DUF433 domain-containing protein and a nanobody binder: one interface, mutation by mutation

The target is a bacterial DUF433 domain-containing protein, with this sequence: MSPKIQRHFIQKTPGVCGGNARIRDTRIPVWTLVSFRQQGASEEELLRNYPVLTPEDLKIAWSYYEEHAQEIDRVIADDT

The starting design is a nanobody, numbered here simply from its first residue to its last: QVQLVESGGGLVQAGGSLRLSCAVSGRSSLLFAAGWFRQAPGKEREFVAGIILIKGSTYVADSAKGRFTISRDNAKNSVYLQMDSLKPEDTALYYCAATKNPDFYGRWRESDMEYWGQGTQVTVSS

Predicted starting complex, target first:
Amino acid sequence: MSPKIQRHFIQKTPGVCGGNARIRDTRIPVWTLVSFRQQGASEEELLRNYPVLTPEDLKIAWSYYEEHAQEIDRVIADDT
Amino acid sequence: QVQLVESGGGLVQAGGSLRLSCAVSGRSSLLFAAGWFRQAPGKEREFVAGIILIKGSTYVADSAKGRFTISRDNAKNSVYLQMDSLKPEDTALYYCAATKNPDFYGRWRESDMEYWGQGTQVTVSS
């Protein structure tokens, strides 16, 4: 099966993760992964703590951040 | 696997201060949020203060606002509750609690916490 969903692994859904960009249908937002990484977490630590994720999920998260840095930085900085 | 160990409880006179510590250990210990709950005899366990560890945002229950401050020390992998202006009503067993769930935010309900410490007793005499 060649799932078309492989090309759209980041999505935003109202009511899920505050509507923030998330990995596939998980409840793990990109901003959380980026924030942990900025604070020094390794990819091995991230996968160990969130075992639903794959290394490919992390690559997609980092690519999303590269293209949407202002969006993600704003969410990380938001005090609410 | 994640272990939370509280310390710093004790007996103190009204108006006094205590600092509670919560040491975090174990493998796979990337925590999203941590906080303090308390349970007085005959009462339900209630939220006291919390911190979103990866942002630093803090939250304090109305009964403790202006008196209690939550903080973290990443180097010591610890979370602290500074309790000032203590009242007899603050007498309770204080629990450290935490979660890895990143779809947690601002709810601070007992059922949202995945890991719990054993509790440390705080007794405030009048």

Every structure and every binding effect described below comes from computation; none was measured in a laboratory.

1. The first candidate carries p.Ser57Lys, and it ranks higher than the starting design. Position 57 is in CDR2, beside the acidic end of the target. The original Ser57 only grazes the target's Asp78 and Asp79. Lys57 lies against Asp79, and its side chain hydrogen-bonds to that residue's backbone. A long, positively charged side chain probably suits this negatively charged stretch better than a short, neutral one. Lys57 is carried forward.

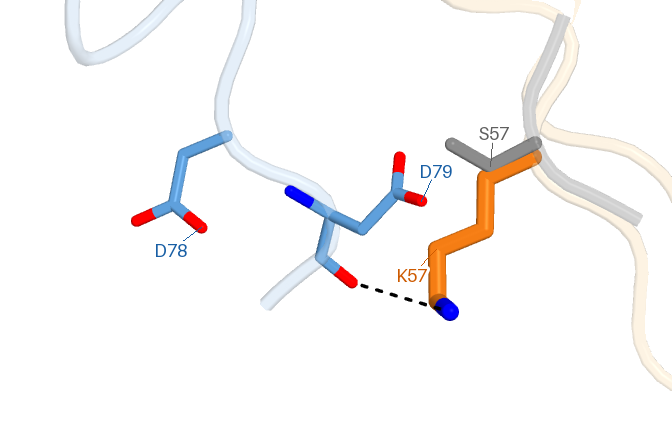
Close-up of p.Ser57Lys near the target's Asp78 and Asp79, with the old side chain in gray, the new one in orange and the target's residues in blue. These views use one predicted model apiece and draw its polar contacts as dashes; a bond that most other predictions lack is treated as absent in the text.

2. Next comes p.Phe32Leu, which is predicted to be strongly harmful. Phe32, in CDR1, rests on the target's Trp31 and Thr32. Leu32 makes only slight contact with Thr32 and Phe36 and no longer packs against Trp31. There are losses in CDR3 too: the binder's Pro102 stops packing on Pro29 and Thr32, and its Asp103 loses a hydrogen bond to the backbone of Cys17. The likely reason is that Leu lacks the flat aromatic ring that can cover a tryptophan. The best design so far keeps Phe32.

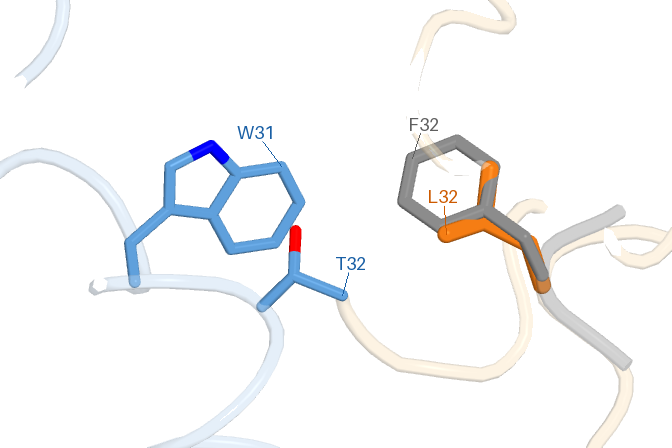
Close-up of p.Phe32Leu near the target's Trp31 and Thr32.

3. The candidate with p.Leu30His + p.Lys100Ser ranks far lower than the best design so far. Leu30 is the greasy contact of CDR1, packed among the target's Phe36, Ala41, Glu45, Leu46 and Asn49, and its backbone hydrogen-bonds to Asn49. Lys100, in CDR3, makes a backbone hydrogen bond to Tyr50. With both residues changed, the model cannot settle either new side chain in a dependable position, so there are no new contacts to interpret. A more polar residue at 30 may sit poorly among hydrophobic neighbors, but this pair cannot show how much each mutation contributes. Neither is kept.

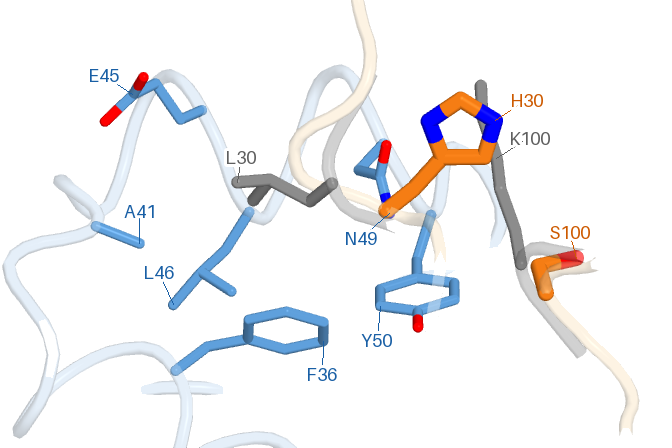
Close-up of p.Leu30His + p.Lys100Ser, laid onto the earlier design's pose, near the target's Phe36, Ala41, Glu45, Leu46, Asn49 and Tyr50.

4. With p.Pro102Lys, predicted binding weakens greatly. Pro102 is a CDR3 residue that fits against the target's Ile28, Pro29, Thr32 and Tyr50. The model gives no reliable placement for Lys102, so its own contacts cannot be described. A plausible reading is that a charged, flexible side chain is a poor substitute for a compact, nonpolar one on this largely nonpolar patch. Pro102 stays.

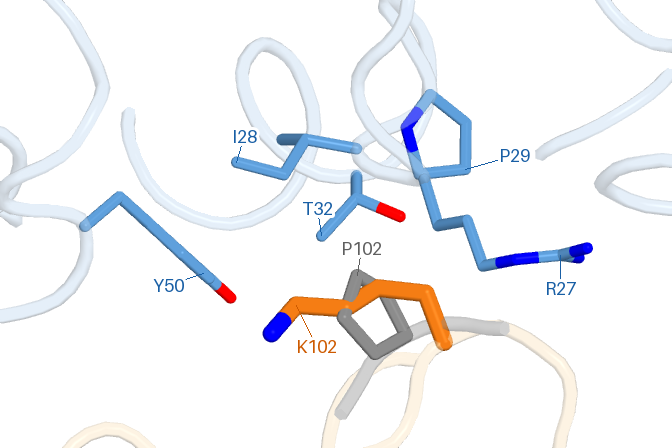
Close-up of p.Pro102Lys near the target's Arg27, Ile28, Pro29, Thr32 and Tyr50.

5. Two mutations arrive together, p.Ile54Leu + p.Tyr105Trp, and the candidate ranks higher than the best design so far. In CDR2, Leu54 covers the same target residues as Ile54 did: Trp31, Thr32, Ser35 and Phe36. It keeps the backbone hydrogen bond to Ser35 but gives up the one to Gln39. In CDR3, Tyr105 had packed on Cys17 and Gly18 and hydrogen-bonded to their backbones; Trp105 packs on Gly15 and Gly18 instead. Lys57 also loses its hydrogen bond to the backbone of Asp79. The contact changes are mostly losses, so they do not explain the gain, and the pair alone does not say which mutation matters. Both are carried forward.

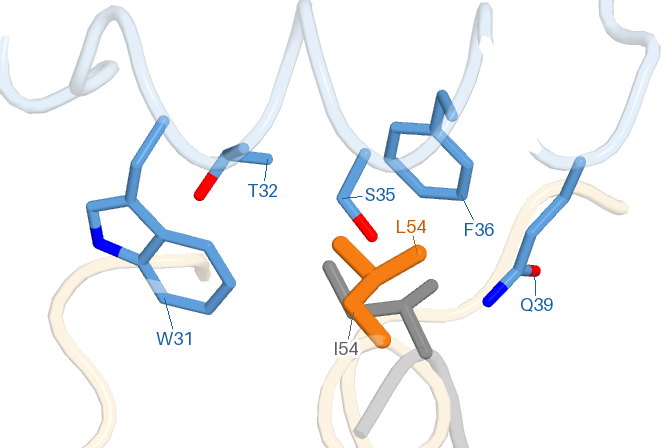
Close-up of p.Ile54Leu near the target's Trp31, Thr32, Ser35, Phe36 and Gln39.

6. The pair p.Arg27Asp + p.Ser28His is expected to hurt binding badly. Both positions are at the start of CDR1, near the target's Arg48. The binder's Arg27 packs on Arg48 and hydrogen-bonds to it through its backbone, even though the two carry the same charge; Ser28 only skims Arg48 and Asn49. Neither Asp27 nor His28 holds a steady contact with the target. Nearby, Ser29 and Leu30 lose their backbone hydrogen bonds to Asn49, and Leu30 stops packing on Ala41. The losses suggest that this end of CDR1 has come away from the target, though the two mutations cannot be separated. The earlier residues remain.

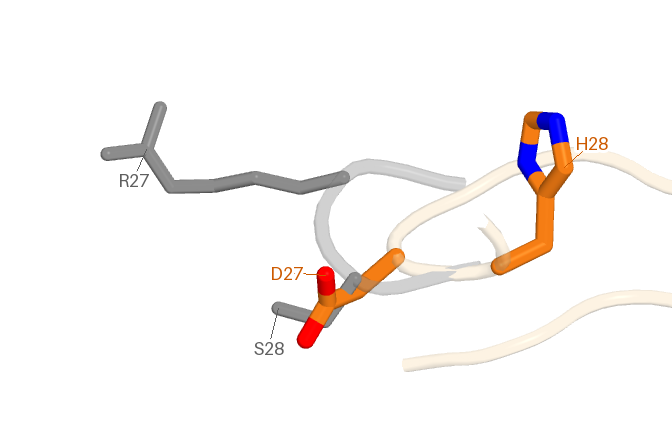
Close-up of p.Arg27Asp + p.Ser28His, with the old binder laid onto the new pose and no target residue close enough to be drawn.

7. Replacing the CDR1 leucine with a much larger residue, p.Leu30Trp, gives a candidate that ranks lower. Trp30 still packs on the target's Phe36, Ala41 and Glu45 and keeps the backbone hydrogen bond to Asn49. It also reaches Gln39 and Gly40, but it no longer packs on Leu46 or Asn49. Ser28 now packs on Arg48, while Arg27 and Ser29 lose their backbone hydrogen bonds to Arg48 and Asn49. Trp is probably too bulky for the space that Leu30 fills, so wider reach does not pay here. Leu30 is retained.

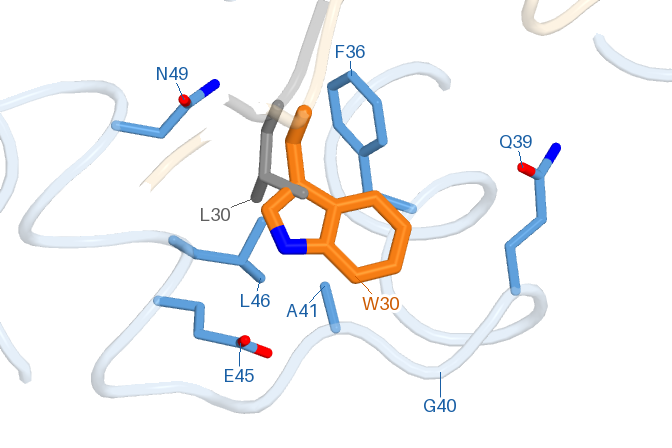
Close-up of p.Leu30Trp near the target's Phe36, Gln39, Gly40, Ala41, Glu45, Leu46 and Asn49.

8. Returning position 105 to its original residue, p.Trp105Tyr, is predicted to be harmless: the candidate ranks level with the best design so far. Trp105 packs on the target's Gly15 and Gly18, whereas Tyr105 makes a side-chain hydrogen bond to the backbone of Gly15. One kind of contact seems to offset the other. This also clarifies the earlier pair, because Leu54 without Trp105 does about as well as the two together, so the predicted gain appears to come mainly from Leu54. With no improvement, Trp105 stays in place.

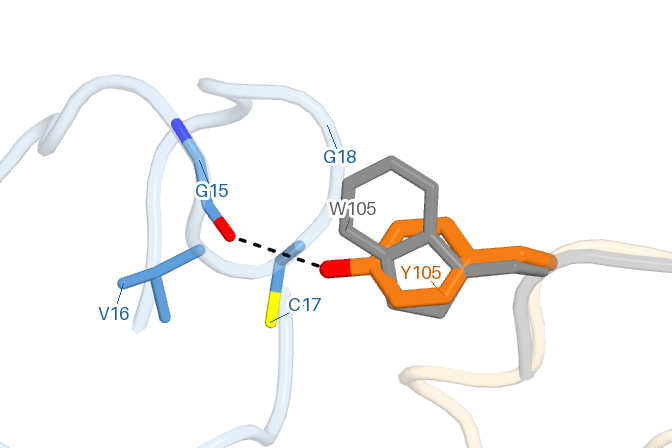
Close-up of p.Trp105Tyr near the target's Gly15, Val16, Cys17 and Gly18.

9. The mutation p.Asp103Glu is predicted to weaken binding. Asp103, in CDR3, forms a salt bridge with the target's Arg27, packs on Arg27 and Cys17, and hydrogen-bonds to the backbone of Cys17. Glu103 keeps every one of those contacts. Lys100 even gains packing on Asn49, but Arg27 and Ser29 of the binder lose their backbone hydrogen bonds to Arg48 and Asn49. Since the charge is unchanged, the extra length of Glu is the likeliest source of trouble, perhaps by shifting the loops slightly. Asp103 is kept.

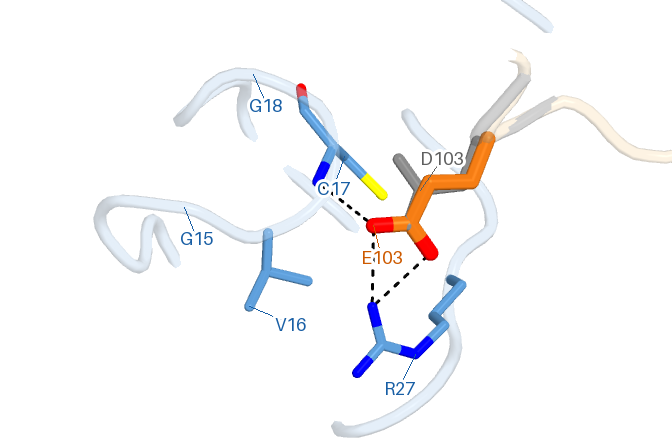
Close-up of p.Asp103Glu near the target's Gly15, Val16, Cys17, Gly18 and Arg27.

10. The candidate with p.Arg27Glu + p.Pro102Val ranks lower. Glu27 only brushes the target's Arg48, where Arg27 had packed and made a backbone hydrogen bond. Opposite charges might have been expected to attract here, yet no salt bridge appears. Val102 keeps all of Pro102's packing, on Ile28, Pro29, Thr32 and Tyr50. Even so, Asp103 loses its packing on Cys17 and its hydrogen bond to that residue's backbone. The visible losses lie at 27 and 103, but either mutation could be behind them. Neither goes forward.

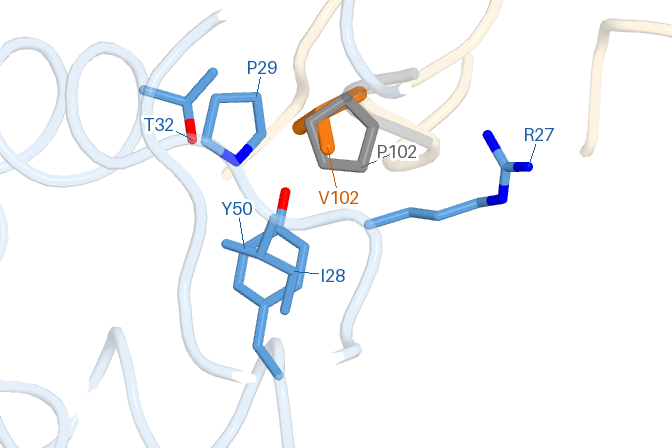
Close-up of p.Pro102Val near the target's Arg27, Ile28, Pro29, Thr32 and Tyr50.

11. With p.Ser28Glu, the predicted effect is neutral. Ser28 lies at the edge of the CDR1 contact, just touching the target's Arg48 and Asn49, and Glu28 does the same. A negative charge near Arg48 could in principle help, but the contact is probably too slight for it to count. The best design so far keeps Ser28.

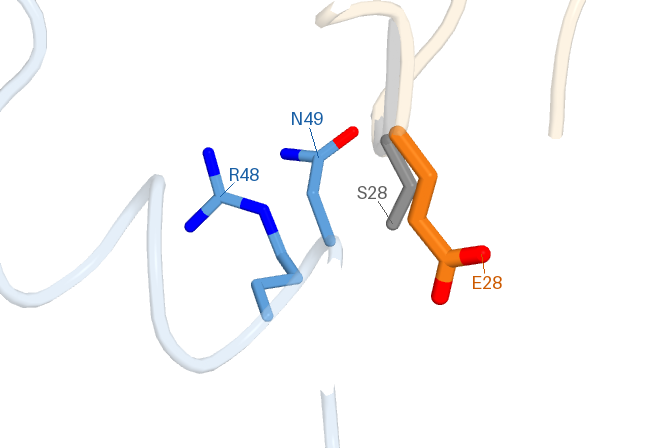
Close-up of p.Ser28Glu near the target's Arg48 and Asn49.

12. A subtler change at the CDR1 leucine, p.Leu30Ile, is expected to hurt severely. Ile30 packs only on the target's Glu45 and Asn49, losing Phe36, Ala41 and Leu46 as well as the backbone hydrogen bond to Asn49. Lys100 gains packing on Asn49, but Arg27, Ser29 and Asp103 each lose a hydrogen bond. Ile is as hydrophobic as Leu and about the same size, so the difference probably lies in its shape. Leu30 remains.

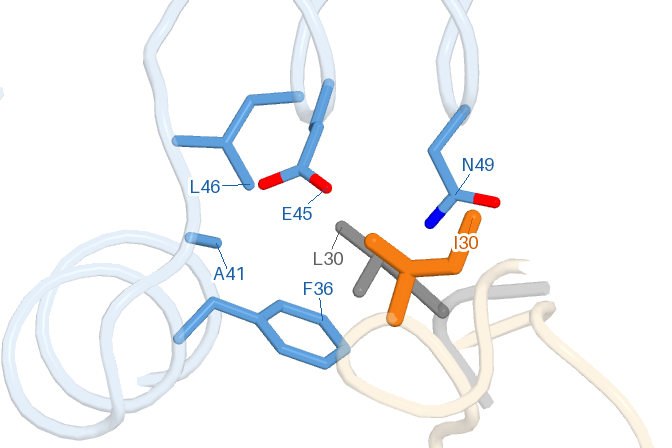
Close-up of p.Leu30Ile near the target's Phe36, Ala41, Glu45, Leu46 and Asn49.

13. At the CDR3 position already seen as Tyr and Trp, p.Trp105Lys is predicted to strengthen binding. Lys105 gives up the packing on the target's Gly15 and Gly18 and instead hydrogen-bonds to the backbone of Gly15. It also sits close to the target's Arg27, a like charge that should be mildly unfavorable. Elsewhere, Ser28 gains a hydrogen bond to the backbone of Arg48 and Lys100 packs on Asn49, while Ser29 loses its bond to Asn49. Tyr105 made the same Gly15 bond without any gain, so that bond alone does not explain the result. Lys105 is carried forward.

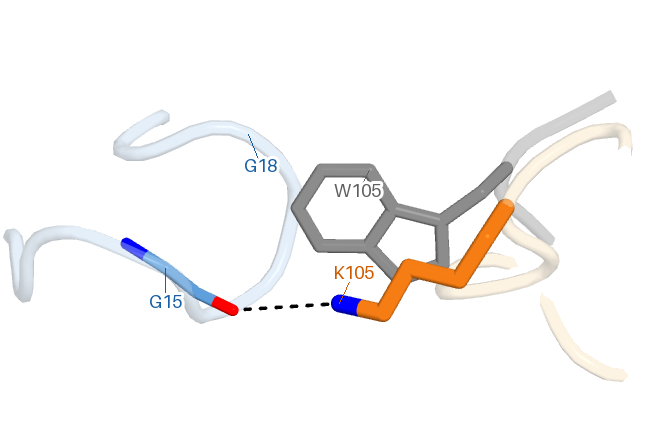
Close-up of p.Trp105Lys near the target's Gly15 and Gly18.

14. The candidate with p.Ser29Tyr ranks lower. Ser29, in CDR1, barely reaches the target's Asn49, and the much larger Tyr29 does no better. Meanwhile Ser28 loses its hydrogen bond to the backbone of Arg48. The added bulk may disturb the loop without earning any contact of its own. Ser29 stays.

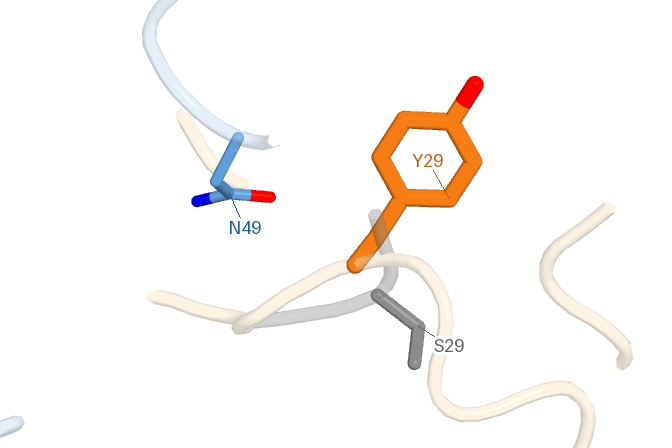
Close-up of p.Ser29Tyr near the target's Asn49.

15. Trimming a CDR1 side chain with p.Leu31Val makes no real difference to predicted binding. Leu31 has only a faint contact with the target's Phe36, and so does Val31. Around it, Ser29 gains a backbone hydrogen bond to Asn49 and Phe32 packs on Thr32, while Ser28 loses its bond to Arg48. A small change in size probably matters little where the side chain is so lightly engaged. Leu31 is kept.

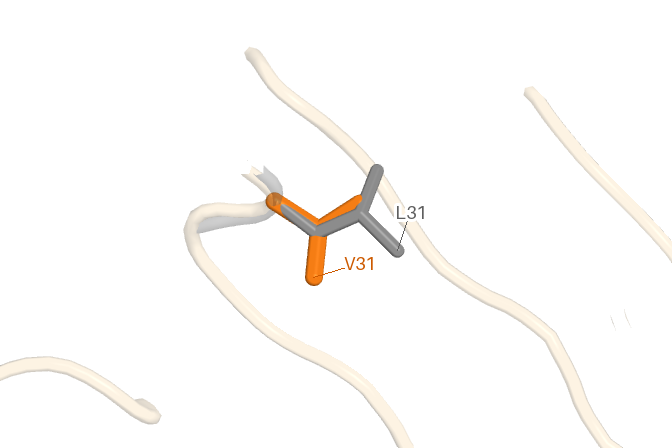
Close-up of p.Leu31Val, with no target residue close enough to be drawn.

16. The pair p.Leu30Val + p.Phe32Tyr ranks far lower than the best design so far. Val30 keeps its packing on the target's Phe36 and Asn49 and its backbone hydrogen bond to Asn49, but loses Ala41, Glu45 and Leu46. Tyr32 still packs on Trp31 and adds Thr32. Pro102 no longer packs on Pro29 or Thr32, and Ser28 loses its bond to Arg48. The smaller Val probably leaves the site of Leu30 underfilled, but the share owed to Tyr32 is unknown. Both mutations are dropped.

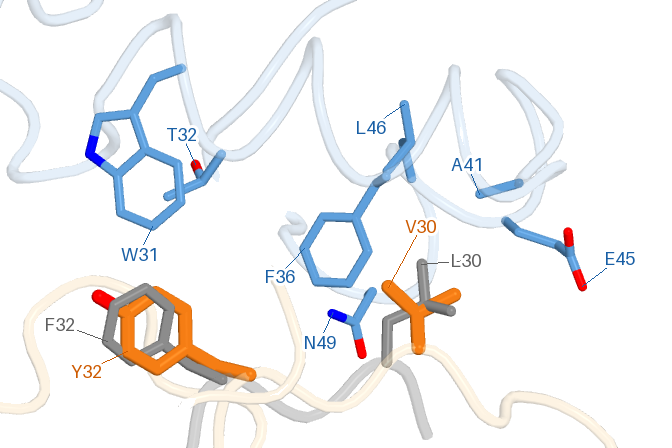
Close-up of p.Leu30Val + p.Phe32Tyr near the target's Trp31, Thr32, Phe36, Ala41, Glu45, Leu46 and Asn49.

17. Two lysines are removed by p.Lys57Ser + p.Lys100Thr, and the result is predicted to be very harmful. Lys57 packs on the target's Asp79 and Thr80; Ser57 just touches Asp78 and Asp79. Thr100 keeps the backbone hydrogen bond to Tyr50 but loses the packing on Asn49. In CDR1, Arg27 no longer packs on Arg48, and Ser28 loses its bond there. Losing positive charge beside the acidic end of the target probably contributes, in line with the first candidate, but the pair does not divide the damage. Both lysines stay.

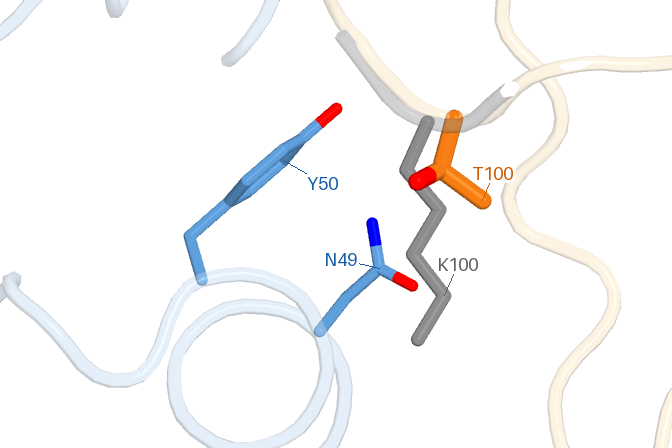
Close-up of p.Lys100Thr near the target's Asn49 and Tyr50.

18. With p.Asp103Leu, the candidate ranks far lower. Leu103 still packs on the target's Cys17 and Arg27, but the salt bridge with Arg27 and the hydrogen bond to the backbone of Cys17 are gone. Lys57, Pro102 and Lys105 also lose contacts, while Leu53 gains a backbone hydrogen bond to Gln39. The simplest inference is that packing cannot replace a negative charge facing Arg27. Asp103 remains.

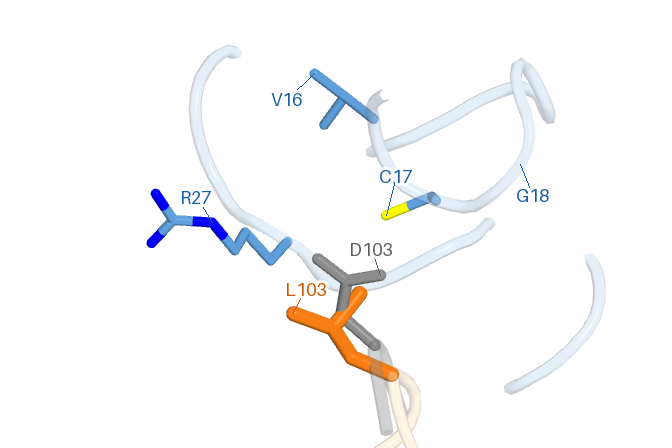
Close-up of p.Asp103Leu near the target's Val16, Cys17, Gly18 and Arg27.

19. Tested without a partner, p.Leu30His is predicted to be harmful. His30 keeps its packing on the target's Phe36, Ala41, Glu45 and Asn49 and the backbone hydrogen bond to Asn49, but it loses Leu46. Phe32 gains packing on Thr32, which does not make up for it. A more polar ring is probably less at home than Leu beside these hydrophobic residues. Leu30 is retained.

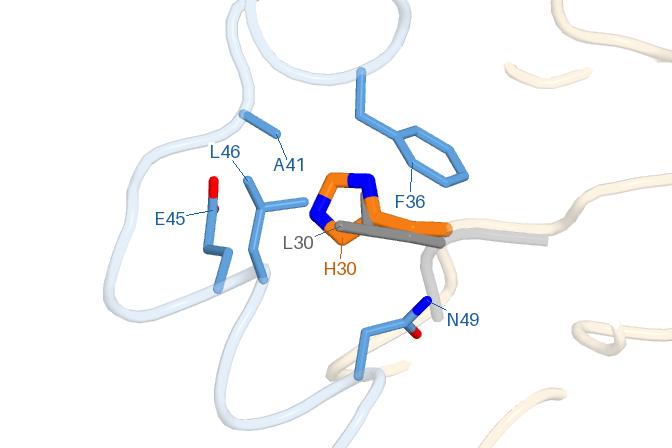
Close-up of p.Leu30His near the target's Phe36, Ala41, Glu45, Leu46 and Asn49.

The overall best is therefore the candidate reached with p.Trp105Lys. Relative to the starting design it carries p.Ile54Leu + p.Ser57Lys + p.Tyr105Lys, and it ranks far higher. Its sequence is: QVQLVESGGGLVQAGGSLRLSCAVSGRSSLLFAAGWFRQAPGKEREFVAGIILLKGKTYVADSAKGRFTISRDNAKNSVYLQMDSLKPEDTALYYCAATKNPDFKGRWRESDMEYWGQGTQVTVSS

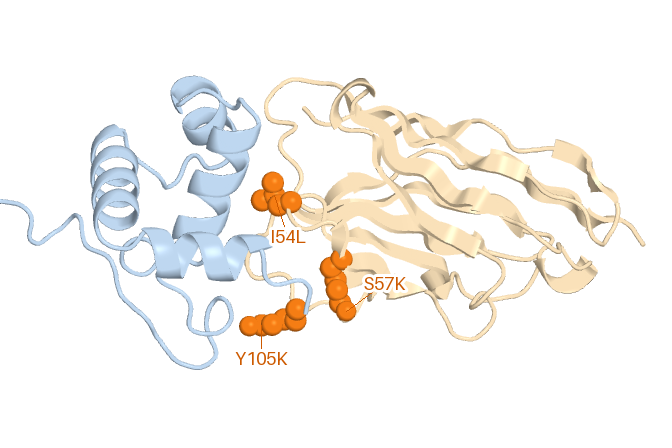
The whole final complex, with the target in pale blue, the binder in pale orange and the side chains that differ from the start as orange spheres.

What this target wants from a binder

The predictions favor a hydrophobic core flanked by well-placed charges. At position 30, they favor Leu among the target's Phe36, Ala41, Glu45, Leu46 and Asn49: His, Trp and Ile all rank lower alone, and Val does so alongside a second mutation. At 32, an aromatic side chain over Trp31 looks important, since Leu is strongly harmful; Tyr remains unresolved because it was tried only with Val30. At 54, Leu is favored over Ile, although the contacts do not show why.

In CDR3, position 103 calls for a negative charge of the right length facing the target's Arg27. Asp is favored, Glu is worse and Leu far worse. Position 102 favors compact Pro and rejects Lys; Val keeps the packing, but its own effect is hidden by the mutation made with it. Position 105 favors Lys over Tyr or Trp, for reasons only partly visible.

Near the acidic end of the target, Lys57 is favored over Ser. Lys100 may matter too, but it was changed only in pairs. The same doubt covers Arg27 of the binder, where both acidic replacements came with a second mutation and ranked lower. At the lightly engaged positions, Glu28 and Val31 are tolerated without benefit, while bulky Tyr29 is harmful.

Overall, the predictions advise against polar, oversized or reshaped side chains at 30, against losing the aromatic ring at 32, and against removing the negative charge at 103.